# A minibinder against a bacterial 2'-5' RNA ligase family protein

The binder covers an arginine-rich patch of this bacterial 2'-5' RNA ligase family protein, built largely from loops, with short stretches of helix and strand. Histidine, tyrosine, leucine and proline side chains offer packing surfaces among the charges. All structures and binding effects described here come from prediction, and none from measurement.

Target sequence: MDTSTGTKTHRAALAVLPPEPLWAPIQAFRRRHDRQHHRWPPHVNLLYPFLTPAAWTQAQARILAVCSRQAPFELTLDGPRWFEHRPHHYTLWLAPEPAEALVALHRALREAVPQCDDLDRLPGGYTPHLSVGQARGRRALARLLEELRRTWTPASFRVEAVHYLTRGPRGTPEDVFRVRARLRLGGGNG

Starting binder, 65 residues: MTDDELYELVKNDPEVRSLFRSLVDEDAEEGYPGKDIDDADSAFSYLIDQRGYTLEDIEYKKRKR

The binder's helix 3 lies across the target's His10, Arg167 and Arg170. The preceding loop reaches target residues 118 to 123, while helix 4 approaches target Arg86 and Arg136. Each variant is compared with the parent sequence, the best design up to that point.

## Helices 1 and 3 near the target's Arg170

The first variant combines D3E and F44Y, and is predicted to bind more strongly than the starting design. In helix 1, Asp3 forms a salt bridge with target Arg35, whereas Glu3 has no steady partner. In helix 3, Tyr44 packs against target Arg170 just as Phe44 does, an aromatic ring suiting arginine's flat, charged end. These contacts do not explain the gain. Both substitutions enter the parent sequence.

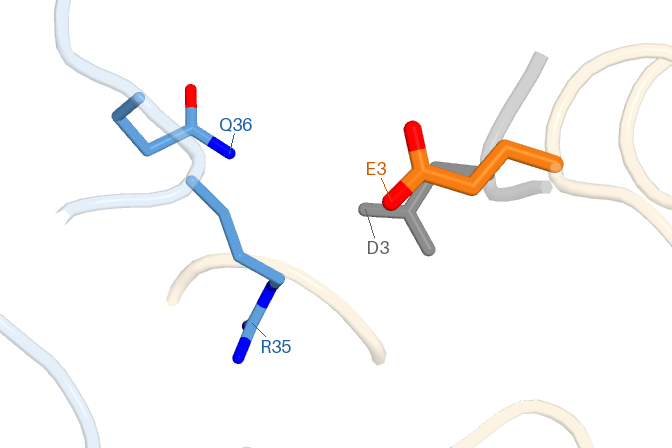
D3E beside target Arg35 and Gln36, with the old side chain gray, the new one orange and target residues blue. The close-ups each come from a single predicted structure, whose polar contacts are dashed; the discussion ignores those that don't recur across predictions.

## The loop before helix 3

After D4E and K35Y, predicted binding is reduced. Position 4 in helix 1 has no lasting contact either way. In the loop, Lys35 sits near the like charge of target Arg121, while Tyr35 packs on target His10 and hydrogen-bonds to target Asp118. However, binder Asp36 loses its salt bridge to target Lys8 and binder Ile37 leaves His10, which may outweigh the new contacts.

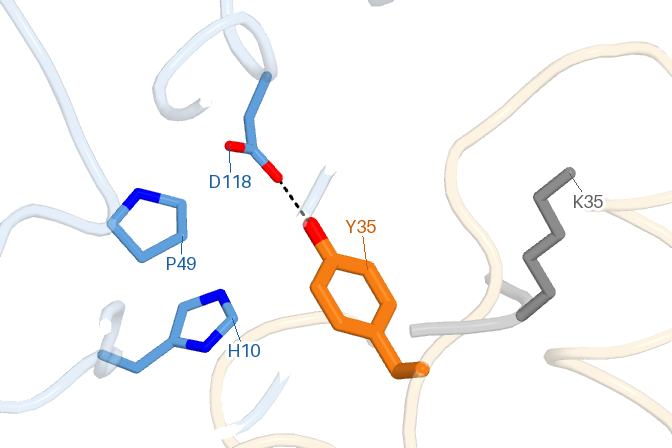
K35Y near target His10, Pro49 and Asp118, with the old binder laid onto the new pose.

With Y32S, D49G and Y53E, computed affinity is greatly diminished, and the binder cannot be placed reliably. In the parent sequence, the loop residues Tyr32 and Tyr53 rest on target Pro123 and Arg86, respectively. Asp49 of helix 3 hydrogen-bonds to target Gln36 and pairs with target Arg170. Removing both rings and this carboxylate plausibly weakens several parts of the interface at once.

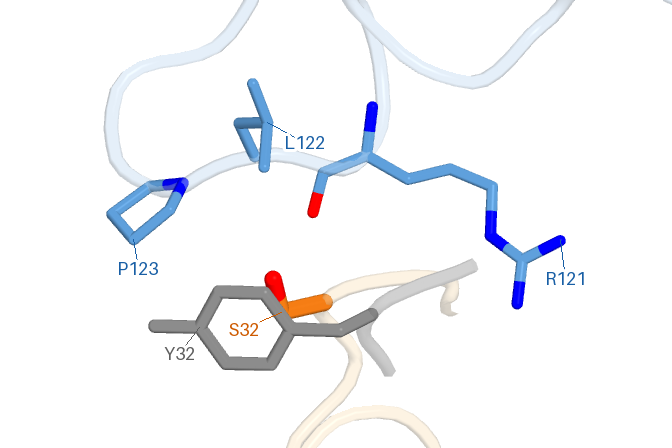
Y32S near target Arg121, Leu122 and Pro123, with the variant laid onto the earlier pose.

Under V24I, K35Y and I37V, expected affinity falls steeply, with no dependable model of the complex. Val24 in helix 2 has no steady target contact, while Ile37 packs on target His10, which a shorter valine might miss. Losing Lys35 should ease repulsion from target Arg121, so the old contacts hardly account for so large a drop.

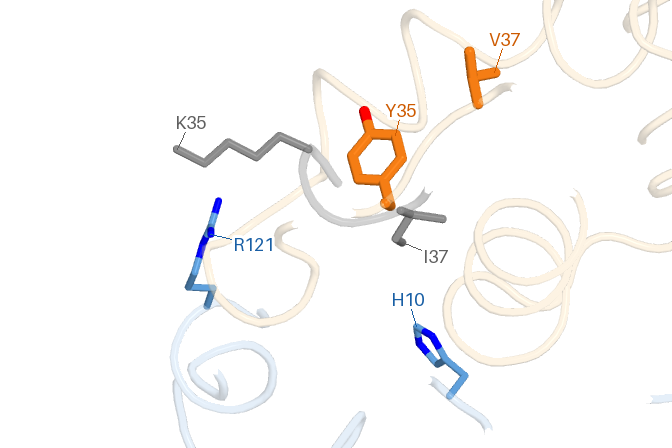
K35Y and I37V near target His10 and Arg121, with the variant laid onto the earlier pose.

## Helix 3 opposite the target's Gln36

The variant carrying K35Y, Y44F and D49E is predicted to bind far less strongly, and its position is uncertain. It removes the hydroxyl from the ring against target Arg170 and lengthens the acid facing target Gln36 and Arg170. Both changes are conservative, and nothing separates their effects from that of Tyr35.

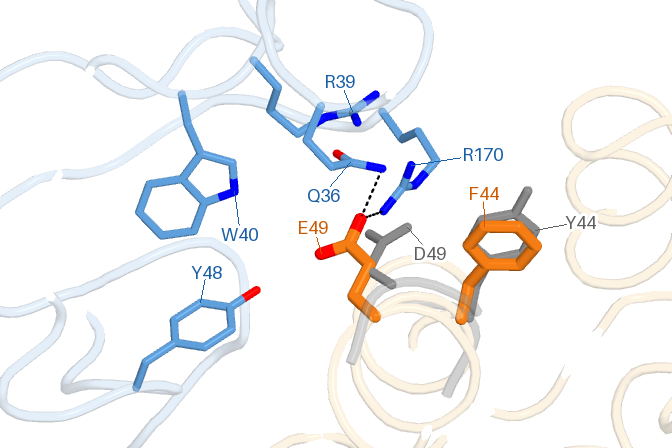
D49E and Y44F with target Gln36, Arg39, Trp40, Tyr48 and Arg170.

Following D49E and R51Q, modelled binding is much weaker. Glu49 packs on target Gln36 and pairs with target Arg39 instead of Arg170. At the end of helix 3, both Arg51 and Gln51 only graze target His85 and Arg86. Binder Asp41 and Ser45 lose their polar bonds to Arg170, and binder Asp27 replaces Asp57 as the partner of Arg86. The weakened hold on Arg170 may contribute to the loss.

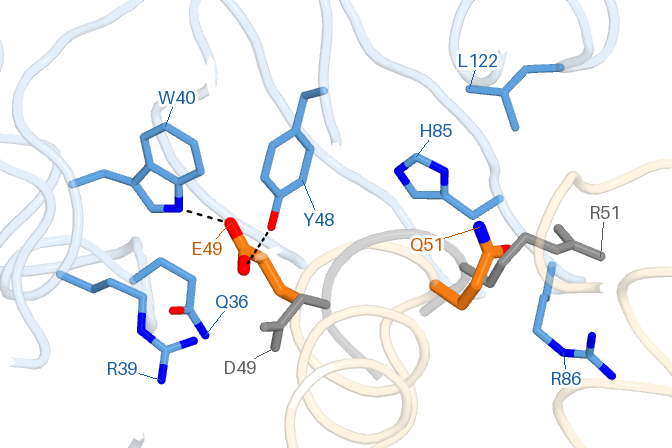
D49E and R51Q among target Gln36, Arg39, Tyr48, His85 and Arg86.

For E30K with D49E, predicted affinity improves over the parent sequence. Here Glu49 keeps the salt bridge to target Arg170, packs on target Gln36 and hydrogen-bonds to target Tyr48, perhaps through its longer reach. Position 30 in helix 2 has no steady contact with either charge. Binder Ala40 also gains a backbone hydrogen bond to target Met1, while Asp41 stops packing on target Arg11. Neither substitution can take sole credit, and both are carried forward.

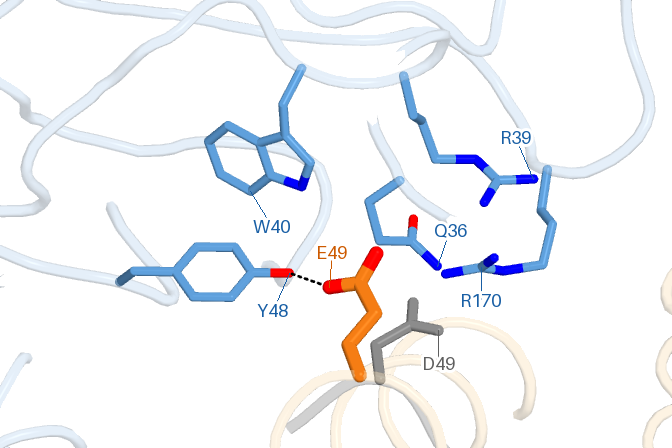
D49E with target Gln36, Arg39, Trp40, Tyr48 and Arg170.

## The flanks around the target's Arg170 and His10

Under Y7W and Y46V, computed affinity holds about steady. Trp7 in helix 1 preserves the packing of Tyr7 on target Arg170 and adds a hydrogen bond to its backbone. In helix 3, Val46 packs on target His10, which Tyr46 only brushes. Binder Glu49 loses its bond to target Tyr48, and Asp36 approaches the like charge of target Asp118, so gains and losses may cancel. The parent sequence stays.

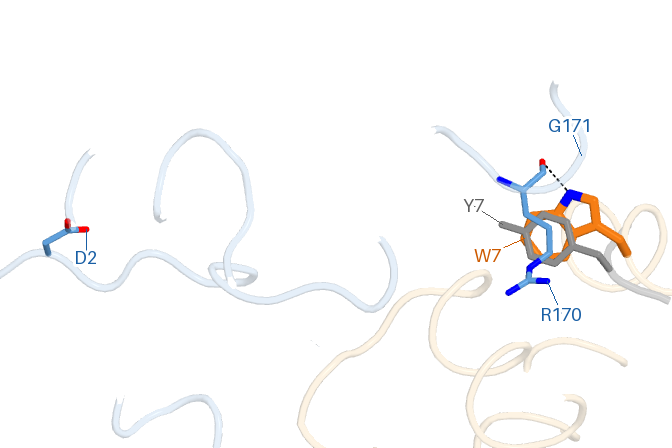
Y7W beside target Asp2, Arg170 and Gly171.

The R17K, K35Y and R51Q variant is expected to bind far more weakly, and no convincing placement emerges. Neither Arg17 in helix 2 nor Lys35 holds the target steadily in this parent sequence. Arg51, however, now hydrogen-bonds to the backbone of target His85, a contact the shorter glutamine may be unable to make.

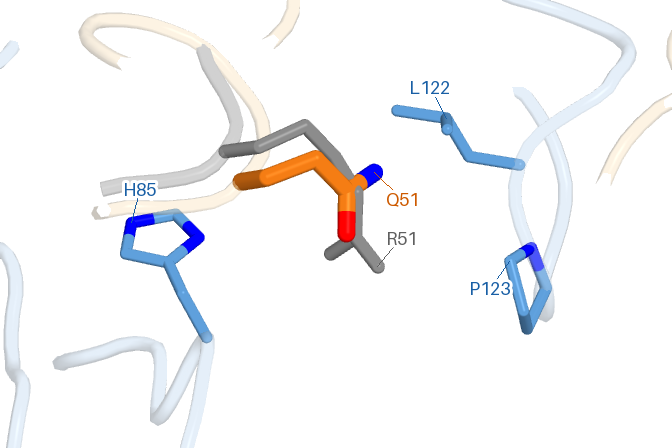
R51Q near target His85, Leu122 and Pro123.

After K35Y, I37V and K62L, predicted binding is improved. Tyr35 packs on target His10 and hydrogen-bonds to target Asp118, while Val37 gives up the His10 contact of Ile37. Position 62 in helix 4 has no steady partner before or after. Binder Asp36 lets go of target Lys8, and Ala40 of target Met1. Tyr35 makes the same contacts in the weaker variant with D4E, so any benefit from it seems to depend on the surrounding sequence. All three substitutions join the parent sequence.

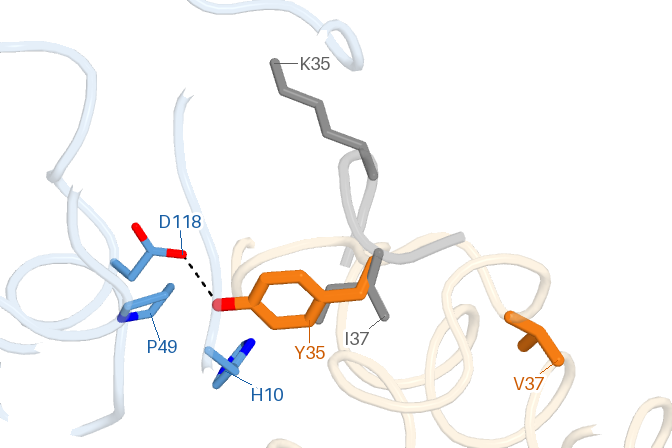
K35Y and I37V near target His10, Pro49 and Asp118, with the old binder laid onto the new pose.

## Along helix 3, from the arginine cluster to His85

With D41Q and Y44E, modelled affinity is severely diminished, and the binding position is unresolved. Asp41 forms salt bridges with target Arg11, Arg167 and Arg170, which neutral glutamine cannot reproduce. Glu44 supplies a charge nearby but removes the ring lying on Arg170. An acid at another position apparently cannot replace this arrangement.

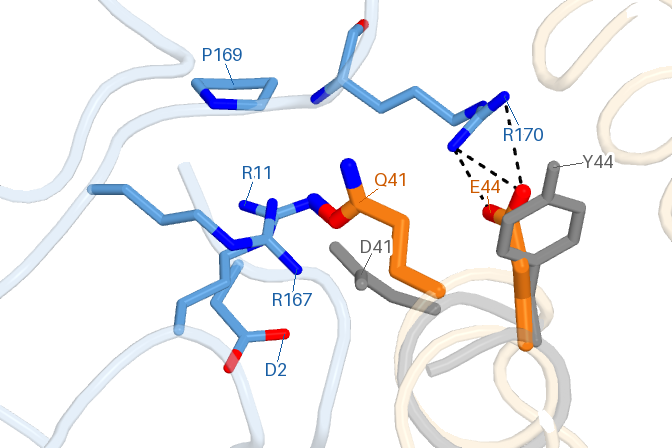
D41Q and Y44E with target Asp2, Arg11, Arg167, Pro169 and Arg170.

Under Y44F, R51Q and L55V, predicted affinity drops sharply. Phe44 still packs on target Arg170, and position 55 in helix 4 remains without a steady contact. Gln51 loses the hydrogen bond to the target's His85 backbone. The binder's loop also loosens, with Gly31 releasing target Arg121 and Pro33 leaving target Asp118.

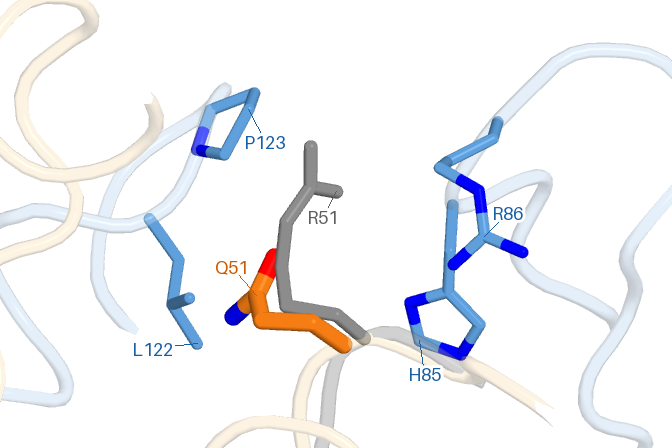
R51Q with target His85, Arg86, Leu122 and Pro123.

The S22D, Y44F and R51Q variant is likewise computed to bind much less strongly. Position 22 in helix 2 has no lasting partner, and Phe44 stays on target Arg170. Gln51 again misses the bond to target His85, while binder Tyr32 comes off target Pro123 and Pro33 off target Asp118 and Arg121. The damage seems to spread beyond the substituted positions.

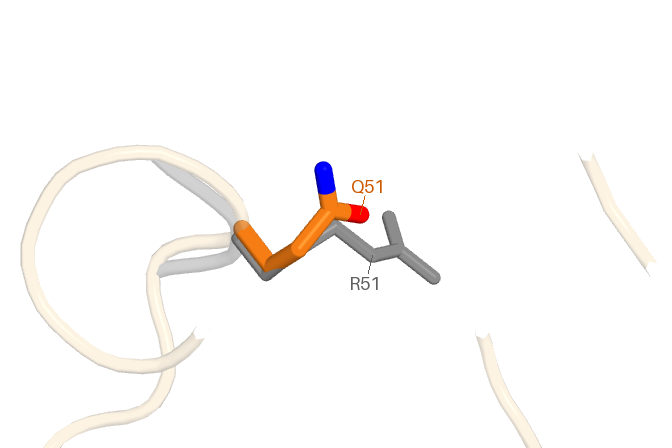
R51Q, with the old binder laid onto the new pose and no target residue near enough to draw.

After R51Q and Y60E, expected binding is greatly reduced. Position 60 in helix 4 holds no target residue before or after, and binder Asp41 even regains packing on target Arg11. The evident loss is the hydrogen bond from Arg51 to the target's His85 backbone. That points to position 51, although an effect of Glu60 on the binder's fold cannot be excluded.

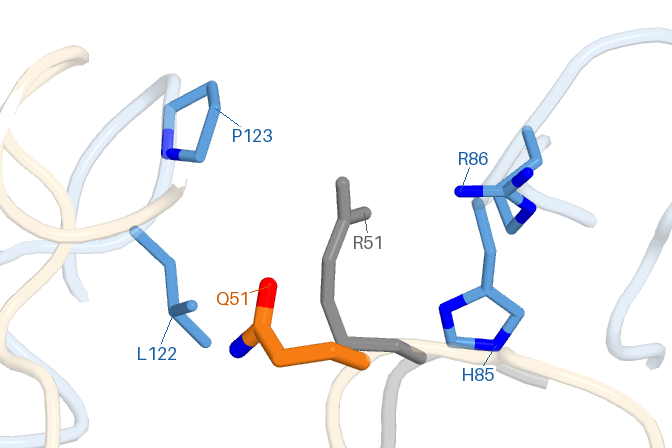
R51Q beside target His85, Arg86, Leu122 and Pro123.

## Helix 1 and the binding face of helix 3

With D4E, V10L and R17K, predicted affinity is essentially retained. Asp4 merely skims target Gly171, and Glu4 has no steady contact. Neither has binder position 10 in helix 1 or position 17 in helix 2, consistent with their tolerating conservative changes. The parent sequence is kept.

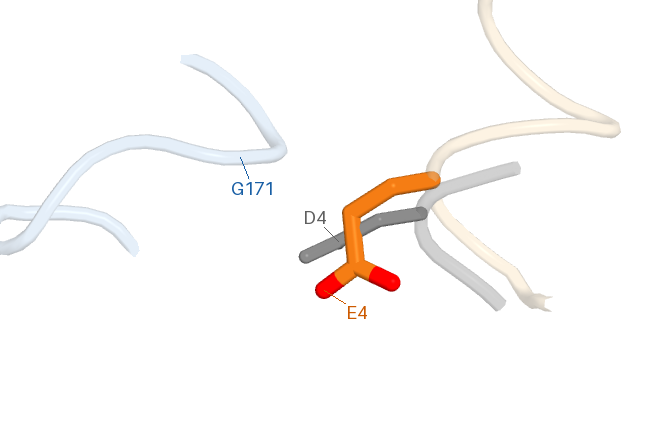
D4E near target Gly171.

Under Y7F and E49D, modelled affinity stays about level. Phe7 packs on target Arg170 as Tyr7 does, suggesting that the hydroxyl is dispensable. Asp49 trades the hydrogen bond to target Tyr48 for one to target Gln36 and forms a salt bridge with Arg170, which Glu49 lacks in this parent sequence. Either acid seems able to find partners here. Neither substitution is adopted.

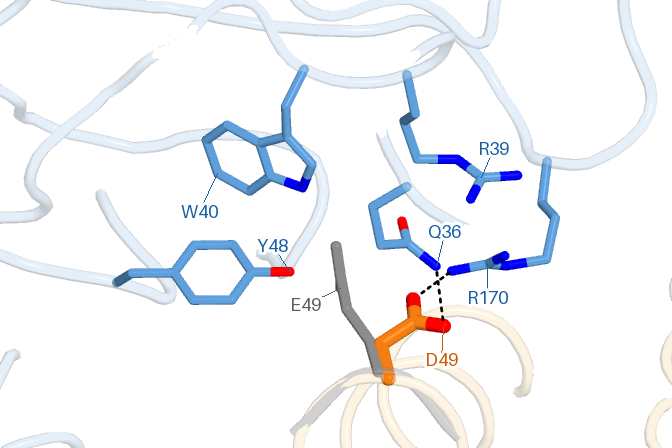
E49D with target Gln36, Arg39, Trp40, Tyr48 and Arg170.

The Y46I and R51Q variant is predicted to bind far less strongly, with no trustworthy placement. Tyr46 lies only lightly against target His10 and Leu122, whereas Arg51 bonds to the target's His85 backbone. Since valine is tolerated at position 46 alongside Y7W, Gln51 is the likelier cause.

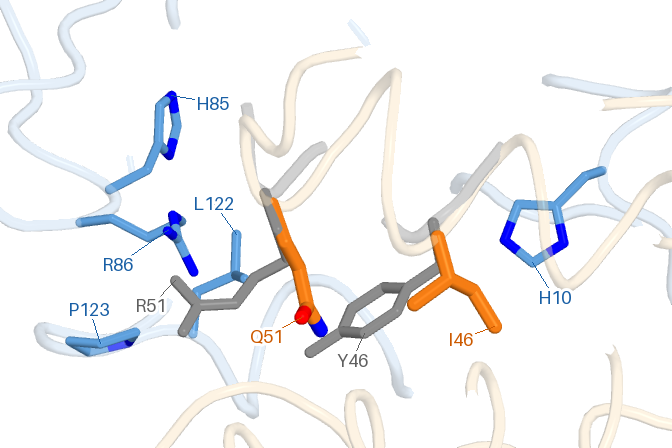
R51Q and Y46I near target His10, His85, Arg86, Leu122 and Pro123.

Following Y44A and Y46F, computed binding is much reduced. Ala44 scarcely reaches target Arg170, and Phe46 only brushes target His10. Binder Glu3 and Asp41 gain polar contacts with Arg170, but Tyr32 loses target Arg121 and Pro123, and Pro33 leaves target Leu122. Removing the ring at position 44 plausibly unsettles the whole fit, though Phe46 may contribute.

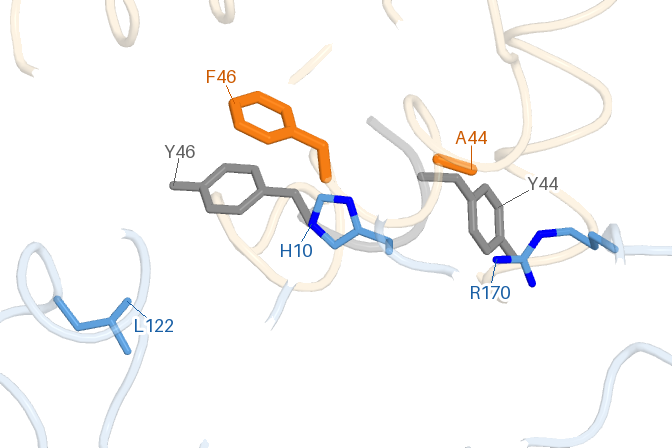
Y44A and Y46F with target His10, Leu122 and Arg170.

## The whole interface

The best design carries D3E, E30K, K35Y, I37V, F44Y, D49E and K62L. It is predicted to bind far better than the starting design, with a confidently modelled interface.

Final sequence: MTEDELYELVKNDPEVRSLFRSLVDEDAEKGYPGYDVDDADSAYSYLIEQRGYTLEDIEYKLRKR

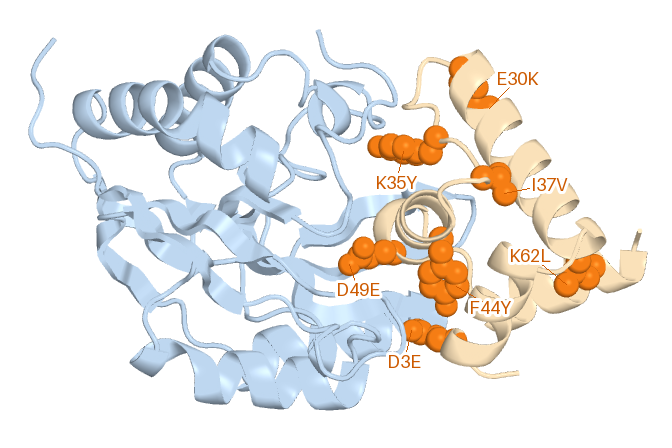
The final complex, with the target pale blue, the binder pale orange and side chains that differ from the start as orange spheres.

## What the target wants

The predictions favor a helix 3 that meets the target's arginines with both charge and packing. Binder Asp41 pairs with target Arg11, Arg167 and Arg170, while aromatic rings at binder positions 7 and 44 pack on Arg170. Position 7 appears to accept tyrosine, phenylalanine or tryptophan, and tyrosine is best supported at 44. Binder Ser42, Ser45 and Gln50, never varied, supply polar contacts around target His10. Position 49 suits either acid.

At the edges, the models favor Arg51 reaching the target's His85 backbone, with binder Tyr53 and Asp57 holding target Arg86. In the loop, Tyr32 and Pro33 cover target residues 118 to 123, and Tyr35 can bridge target His10 and Asp118, though it fares well in only one combination.

The clearest substitution to avoid is R51Q: although never tested alone, it accompanies a large predicted loss every time. The predictions also disfavor combinations that neutralize Asp41, remove the ring at 44, or strip Tyr32, the acid at 49 and Tyr53 together.